# Designing a minibinder against a SiaC family protein

This site poses a problem of mixed chemistry: a binder must cover aromatic and aliphatic side chains while accommodating the lysines and glutamates among them, whose charges are costly to bury unpaired. The largely helical surface belongs to a SiaC family regulatory phosphoprotein domain-containing protein from Bacteroidota.

Target sequence: MEKQFYFPGSEDKPKINFDPKNNVFEIMGNSYPEESPKFYIPLINWVTEYSNYANDKTHVVCKFEYFNSLSAKLLYELFFELQKITESGKKVSISWYYDPNDHFILEKGQEYKNVLEIPFDLISY

Starting minibinder, 64 residues: QKLTEEELLELYDDFFDAFLSRFRSRSSGPVSPEQKRKNREELNKMFEIMDKEFEKELEKLKKQ

The binder meets the target with two helices and the loop between them. Each round makes swaps in the best design so far, and swap names always refer to binder residues. Every structure and binding effect here is a computer prediction, not a measurement.

1. Is p.Leu20Val + p.Lys36Thr predicted to impair binding? No, predicted binding is left intact. In the first helix, Leu20 lies against target Glu111, Tyr112 and Val115, whereas the shorter valine meets target Tyr76. In the second, threonine removes a positive charge near target Lys113 and trades contact with target Asn114 for Val115, Leu116 and Glu117. Gains and losses may cancel, and the starting design stays.

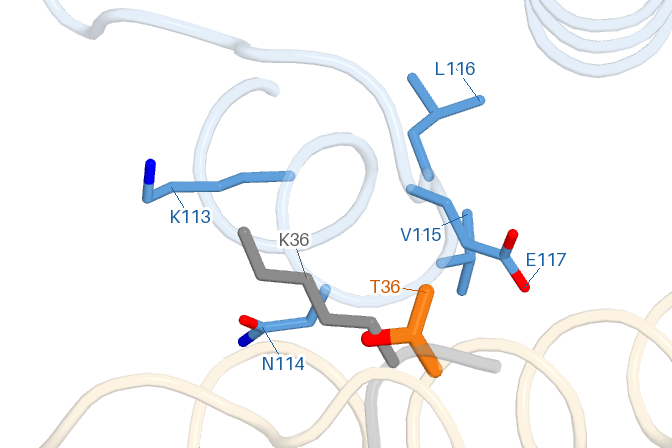
The p.Lys36Thr swap beside target residues Lys113 to Glu117, with the old side chain gray, the new one orange and the target's residues blue. The close-ups each come from a single predicted structure, whose polar contacts are dashed; the text counts only contacts that most of the models share.

2. Is the p.Asp17Leu + p.Arg24Gly variant expected to hold onto the target as well as before? Yes, just as well in the model. Leucine still touches target Ser69 and Lys108, though without aspartate's hydrogen bond and salt bridge. Glycine gives up the loop arginine's salt bridges to target Glu107 and Glu111. These polar links seem dispensable here, but neither swap is kept.

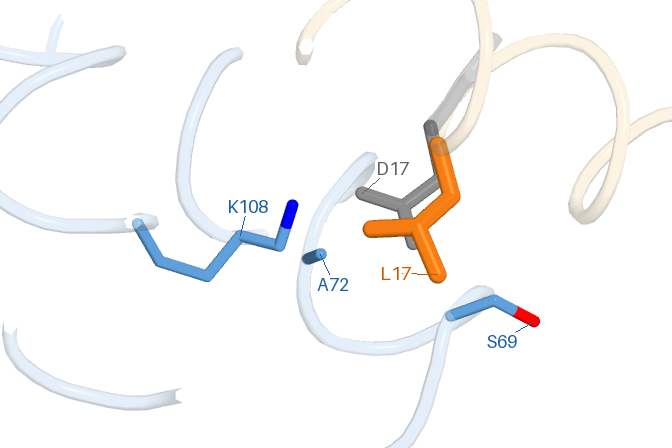
The p.Asp17Leu swap with target Ser69, Ala72 and Lys108.

3. How does p.Asp13Glu + p.Leu20Tyr fare compared with the best design so far? It is predicted to fare worse and is dropped. Binder Asp13 had paired with target Lys73, and binder Leu20 had rested on target Glu111, Tyr112 and Val115. The variant cannot be placed reliably, so its contacts are unknown. Tyrosine may be too bulky for a spot that accepts leucine or valine, although the glutamate could also be responsible.

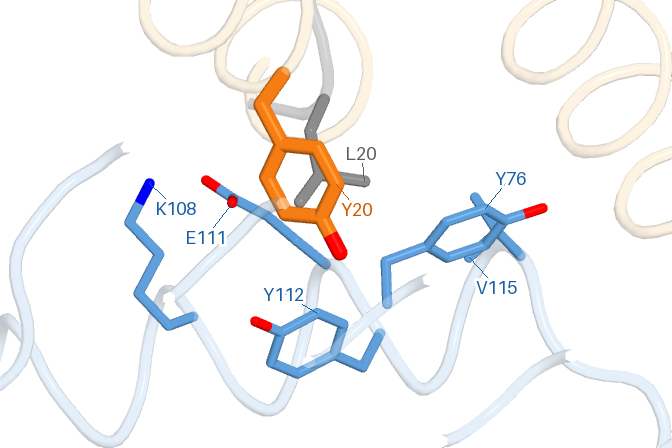
The p.Leu20Tyr swap with target Tyr76, Glu111, Tyr112 and Val115.

4. Briefly: p.Asp17Gly + p.Arg24Met and binding? Essentially no predicted effect, so the starting design remains. Glycine only grazes target Ser69, and methionine lies against target Glu111 and Val115 without arginine's salt bridges. The binder shifts, and its Asp13 gains a hydrogen bond to the backbone of target Ser69 while its Phe16 and Leu20 lose some packing.

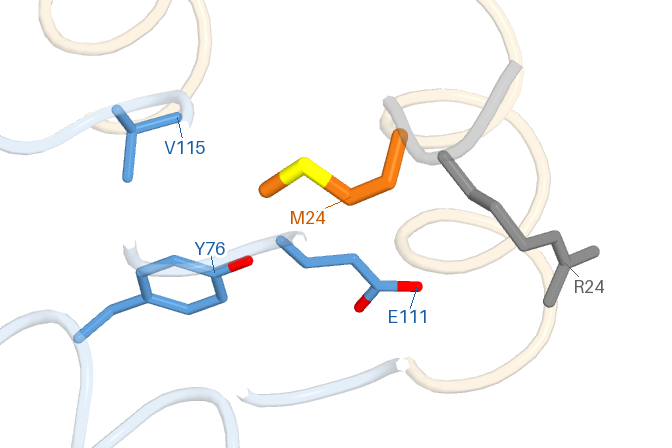
The p.Arg24Met swap with target Tyr76, Glu111 and Val115, the old binder laid onto the new pose.

5. Could you tell me whether p.Asp17Ala + p.Leu43Ala improves predicted affinity? No, predicted affinity drops, and the pair is discarded. Binder Leu43 had covered target Tyr76 and Val115, and no dependable pose emerges for the variant. Since position 17 accepts both leucine and glycine in other pairs, the likelier cause is the loss of hydrophobic bulk at position 43.

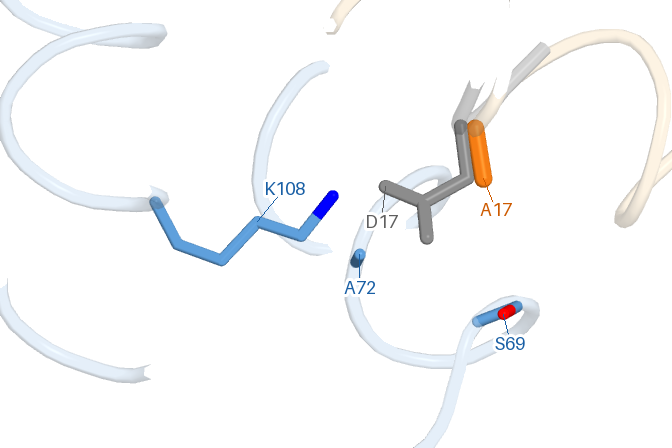
The p.Asp17Ala swap with target Ser69, Ala72 and Lys108.

6. Would p.Asp17Tyr + p.Ser21Ala be expected to bind better or worse than the best design so far? Neither; the prediction is about the same, and the pair is not kept. Tyrosine spreads across target Ser69, Ala72, Phe104 and Lys108, perhaps making up for aspartate's lost polar bonds. Binder residue 21 only brushes target Glu111, whether it is serine or alanine.

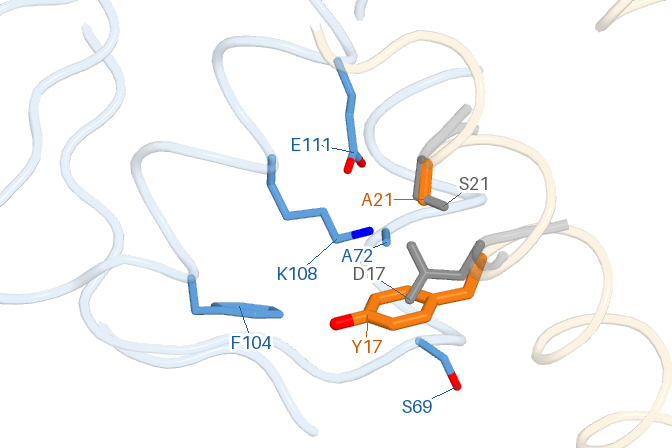
The p.Asp17Tyr + p.Ser21Ala swaps with target Ser69, Ala72, Phe104, Lys108 and Glu111.

7. Does p.Asn44Tyr + p.Phe47Tyr impair modelled binding? Yes, modelled binding is impaired, and both swaps are dropped. Binder Asn44 had hydrogen-bonded to target Tyr76, and binder Phe47 had leaned on target Lys73 and Glu77. Larger side chains might crowd this patch, but the new arrangement is too uncertain to show it.

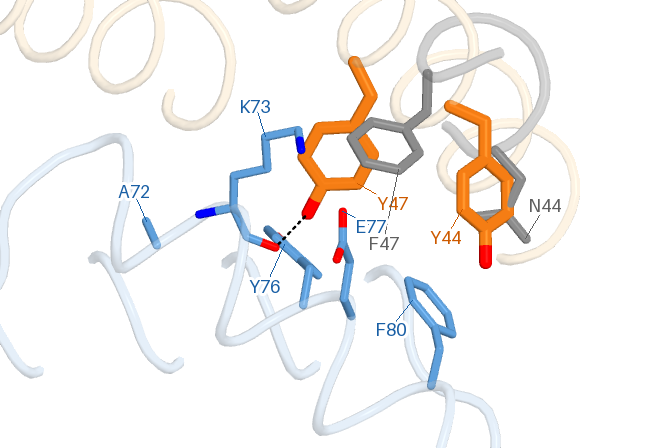
The p.Asn44Tyr + p.Phe47Tyr swaps with target Lys73, Tyr76, Glu77 and Phe80.

8. In the model, does p.Asp13Gly + p.Val31Glu still hold onto the target as well as before? Yes, it is predicted to hold even better, and both swaps carry forward. Glycine gives up a salt bridge to target Lys73 and scarcely meets target Ser69 and Leu70, while loop residue 31 stays against target Asn114. Binder Phe16 gains contact with target Ala72, and binder Arg37 loses its salt bridge to target Glu117. These contacts do not clearly explain the gain.

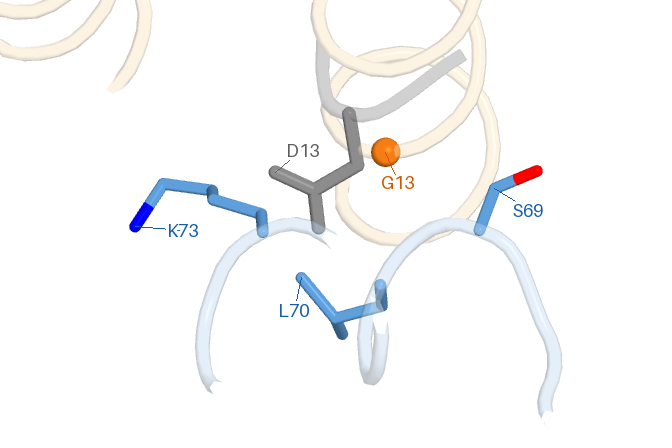
The p.Asp13Gly swap with target Ser69, Leu70 and Lys73.

9. How does p.Arg24Gly + p.Asn44His fare beside the best design so far? About equally, by prediction, so it is not adopted. Glycine again forfeits the salt bridges to target Glu107 and Glu111. Histidine preserves the hydrogen bond to target Tyr76 and adds packing against that ring and target Phe80, which may offset losses elsewhere.

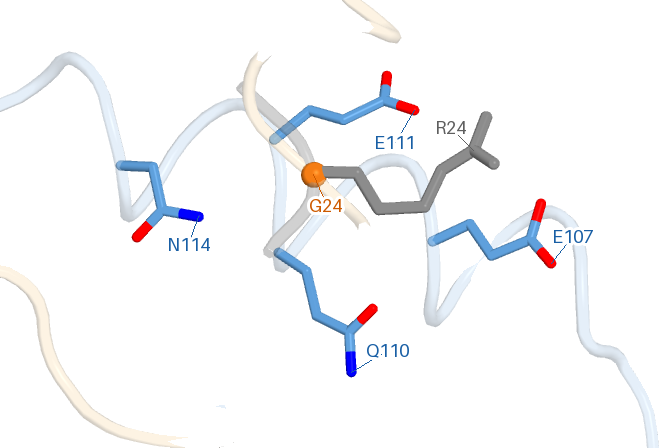
The p.Arg24Gly swap with target Glu107, Gln110, Glu111 and Asn114.

10. Briefly: p.Asp14Ser + p.Arg24Asn and binding? The pair is predicted to impair it and is set aside. Binder Asp14 had hydrogen-bonded to target Ser69, and binder Arg24 had engaged target Glu107, Glu111 and Asn114. No trustworthy pose shows what replaces these contacts. Because arginine can be lost in other pairs, suspicion falls on position 14, though asparagine is not cleared.

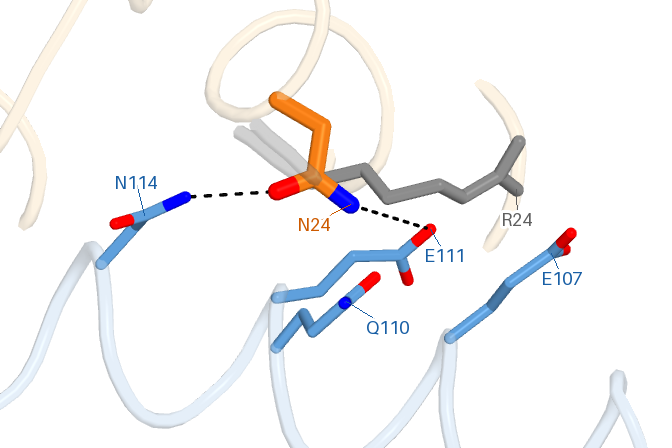
The p.Arg24Asn swap with target Glu107, Gln110, Glu111 and Asn114.

11. Could you tell me whether p.Arg24Asp + p.Arg37Lys improves computed affinity? No, computed affinity drops sharply, and the pair is rejected. Binder Arg24 had paired with target Glu107 and Glu111, and binder Arg37 had touched target Glu117. The variant's placement is unresolved, but an aspartate facing glutamates would plausibly be repelled in a way that neutral replacements are not. The lysine may contribute too.

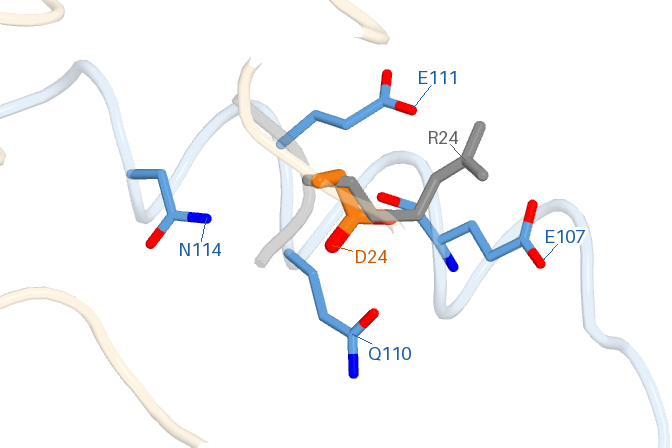
The p.Arg24Asp swap with target Glu107, Gln110, Glu111 and Asn114.

12. Would p.Ser25Gly + p.Phe47Met be predicted to bind better or worse than the best design so far? Far better in the model, and both swaps are kept. Methionine touches the same target residues as phenylalanine: Lys73, Tyr76 and Glu77. Binder residue 25 still only skims target Asn114, while neighboring Arg24 gains contact with target Gln110. A flexible methionine may fit more comfortably, or glycine may ease the loop's turn, but this round cannot separate the two.

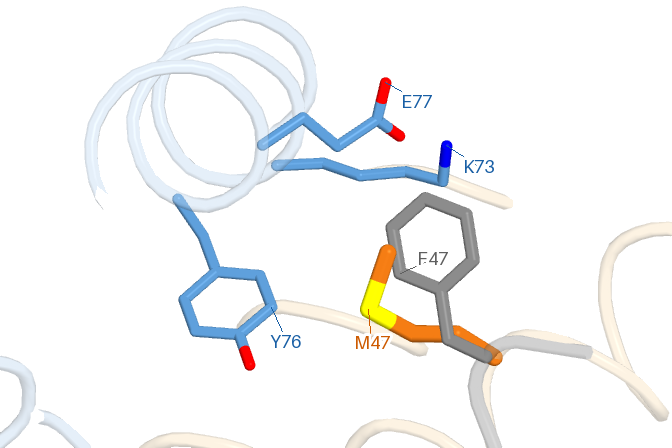
The p.Phe47Met swap with target Lys73, Tyr76 and Glu77.

13. Does p.Tyr12Leu + p.Asp17Leu impair predicted binding? No, it improves predicted binding, and both leucines carry forward. Binder Tyr12 had no lasting contact with the target, whereas Leu12 reaches target Lys73. Binder Leu17 keeps the packing against target Ser69 and Lys108 but loses the polar bonds. The leucines may suit the hydrocarbon stems of these lysines. Since p.Asp17Leu also appears in the tie of round 2, any benefit from it may depend on the surrounding sequence.

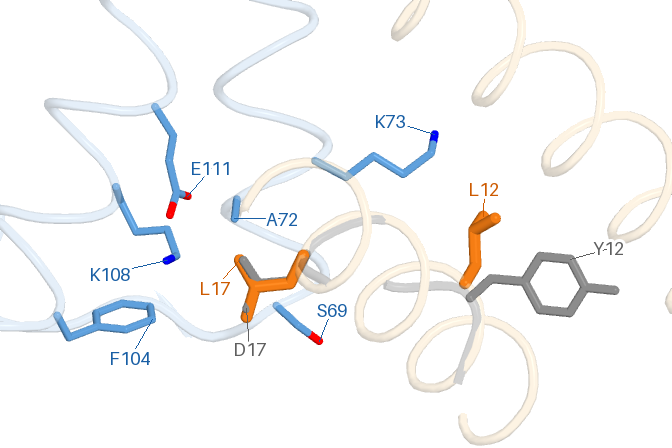
The p.Tyr12Leu + p.Asp17Leu swaps with target Ser69, Ala72, Lys73, Phe104 and Lys108.

14. Is p.Ser21Thr + p.Phe23Ile expected to hold onto the target as well as before? No, it is predicted to hold on less well and is dropped. Threonine gains hydrogen bonds to target Lys108 and Glu111, where serine made little contact. Isoleucine, however, loses phenylalanine's packing against target Val115 and its backbone hydrogen bond to target Asn114, and binder Arg24 parts from target Glu107. The losses appear to outweigh the new bonds.

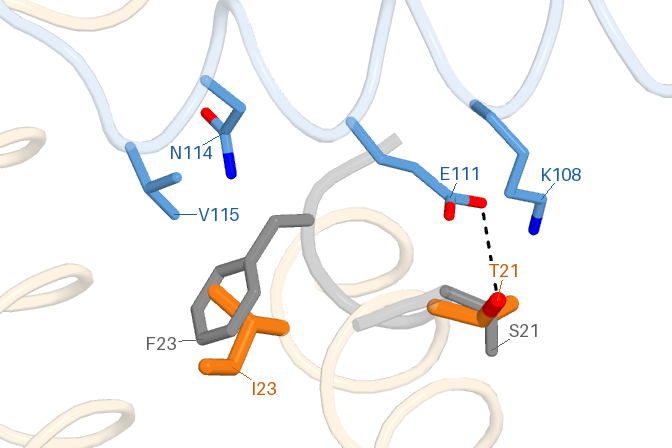
The p.Ser21Thr + p.Phe23Ile swaps with target Lys108, Glu111, Asn114 and Val115.

15. How does p.Leu9Ile + p.Gly25Tyr fare compared with the best design so far? It fares worse in the prediction, so neither swap stays. Isoleucine retains contact with target Leu70 but loses target Pro37. Tyrosine reaches target Gln110, Lys113, Asn114 and Leu122, far beyond glycine, yet binder Arg24 loses its backbone hydrogen bond to target Asn114. The added contact may come at the expense of the loop's shape.

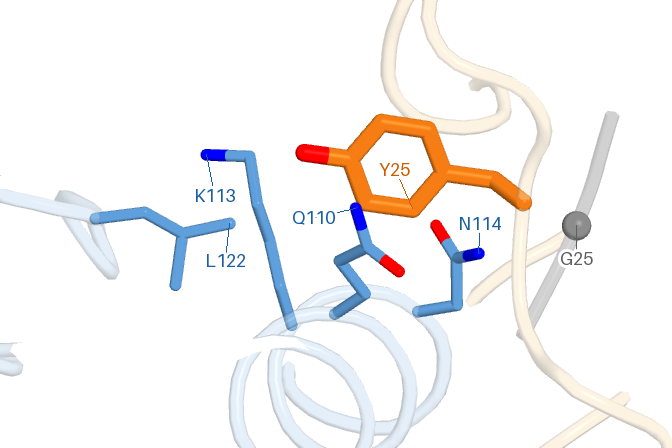
The p.Gly25Tyr swap with target Gln110, Lys113, Asn114 and Leu122.

16. Briefly: p.Arg24Ser + p.Glu31Val and binding? No appreciable predicted effect, and the pair is not kept. Serine surrenders the salt bridges to target Glu107 and Glu111, while valine touches target Asn114 as glutamate did. Restoring valine without evident cost hints that p.Asp13Gly matters more in round 8, although neither is tested alone.

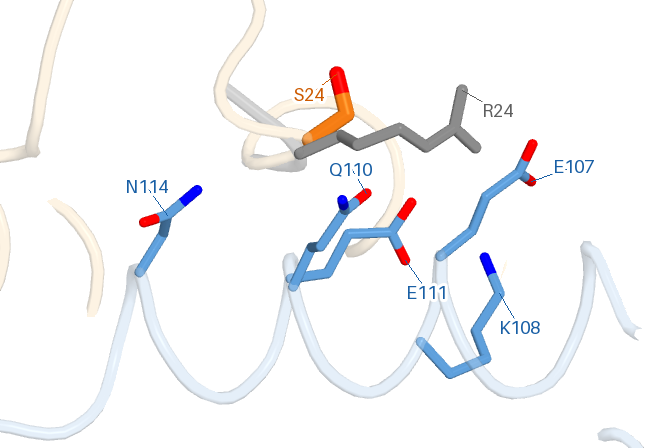
The p.Arg24Ser swap with target Glu107, Lys108, Gln110, Glu111 and Asn114.

The best design overall comes from round 13 and is predicted to bind far better than the start, with a confidently modelled interface. It carries p.Tyr12Leu + p.Asp13Gly + p.Asp17Leu + p.Ser25Gly + p.Val31Glu + p.Phe47Met.

Final sequence: QKLTEEELLELLGDFFLAFLSRFRGRSSGPESPEQKRKNREELNKMMEIMDKEFEKELEKLKKQ

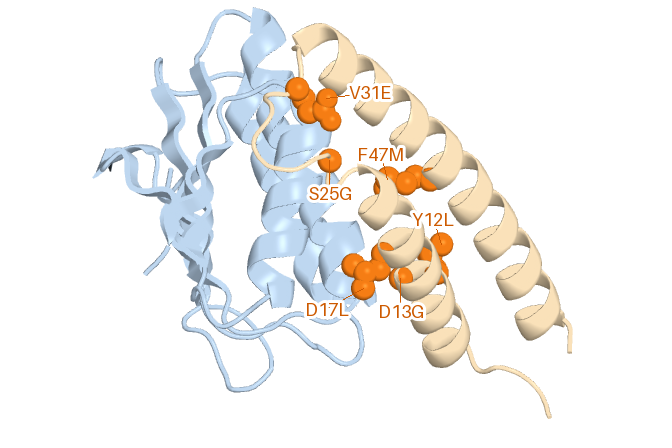
The whole final complex, with the target pale blue, the binder pale orange and the side chains that differ from the start as orange spheres.

What does this target want from a binder? The predictions favor a largely hydrophobic face on the first helix: Leu9 against target Pro37 and Leu70, Leu12 and Leu17 along target Lys73 and Lys108, Phe16 against target Ala72 and Tyr76, Leu20 by target Tyr112, and Phe23 on target Val115. On the second helix they favor Leu43 over target Tyr76 and Val115, and flexible Met47 beside target Lys73, Tyr76 and Glu77. Glycine appears to suit binder positions 13 and 25.

The favored design also retains hydrogen bonds from binder Asp14, Asn39 and Asn44 to target Ser69, Asn114 and Tyr76, respectively, and salt bridges from binder Arg40 and Asp51 to target Glu117 and Lys73. The salt bridges of binder Arg24 seem optional.

Because the swaps come in pairs, the cautions are inferences. In the binder, the predictions argue against a negative charge at 24, serine at 14, alanine at 43, isoleucine at 9 or 23, and tyrosine at 20, 25, 44 or 47.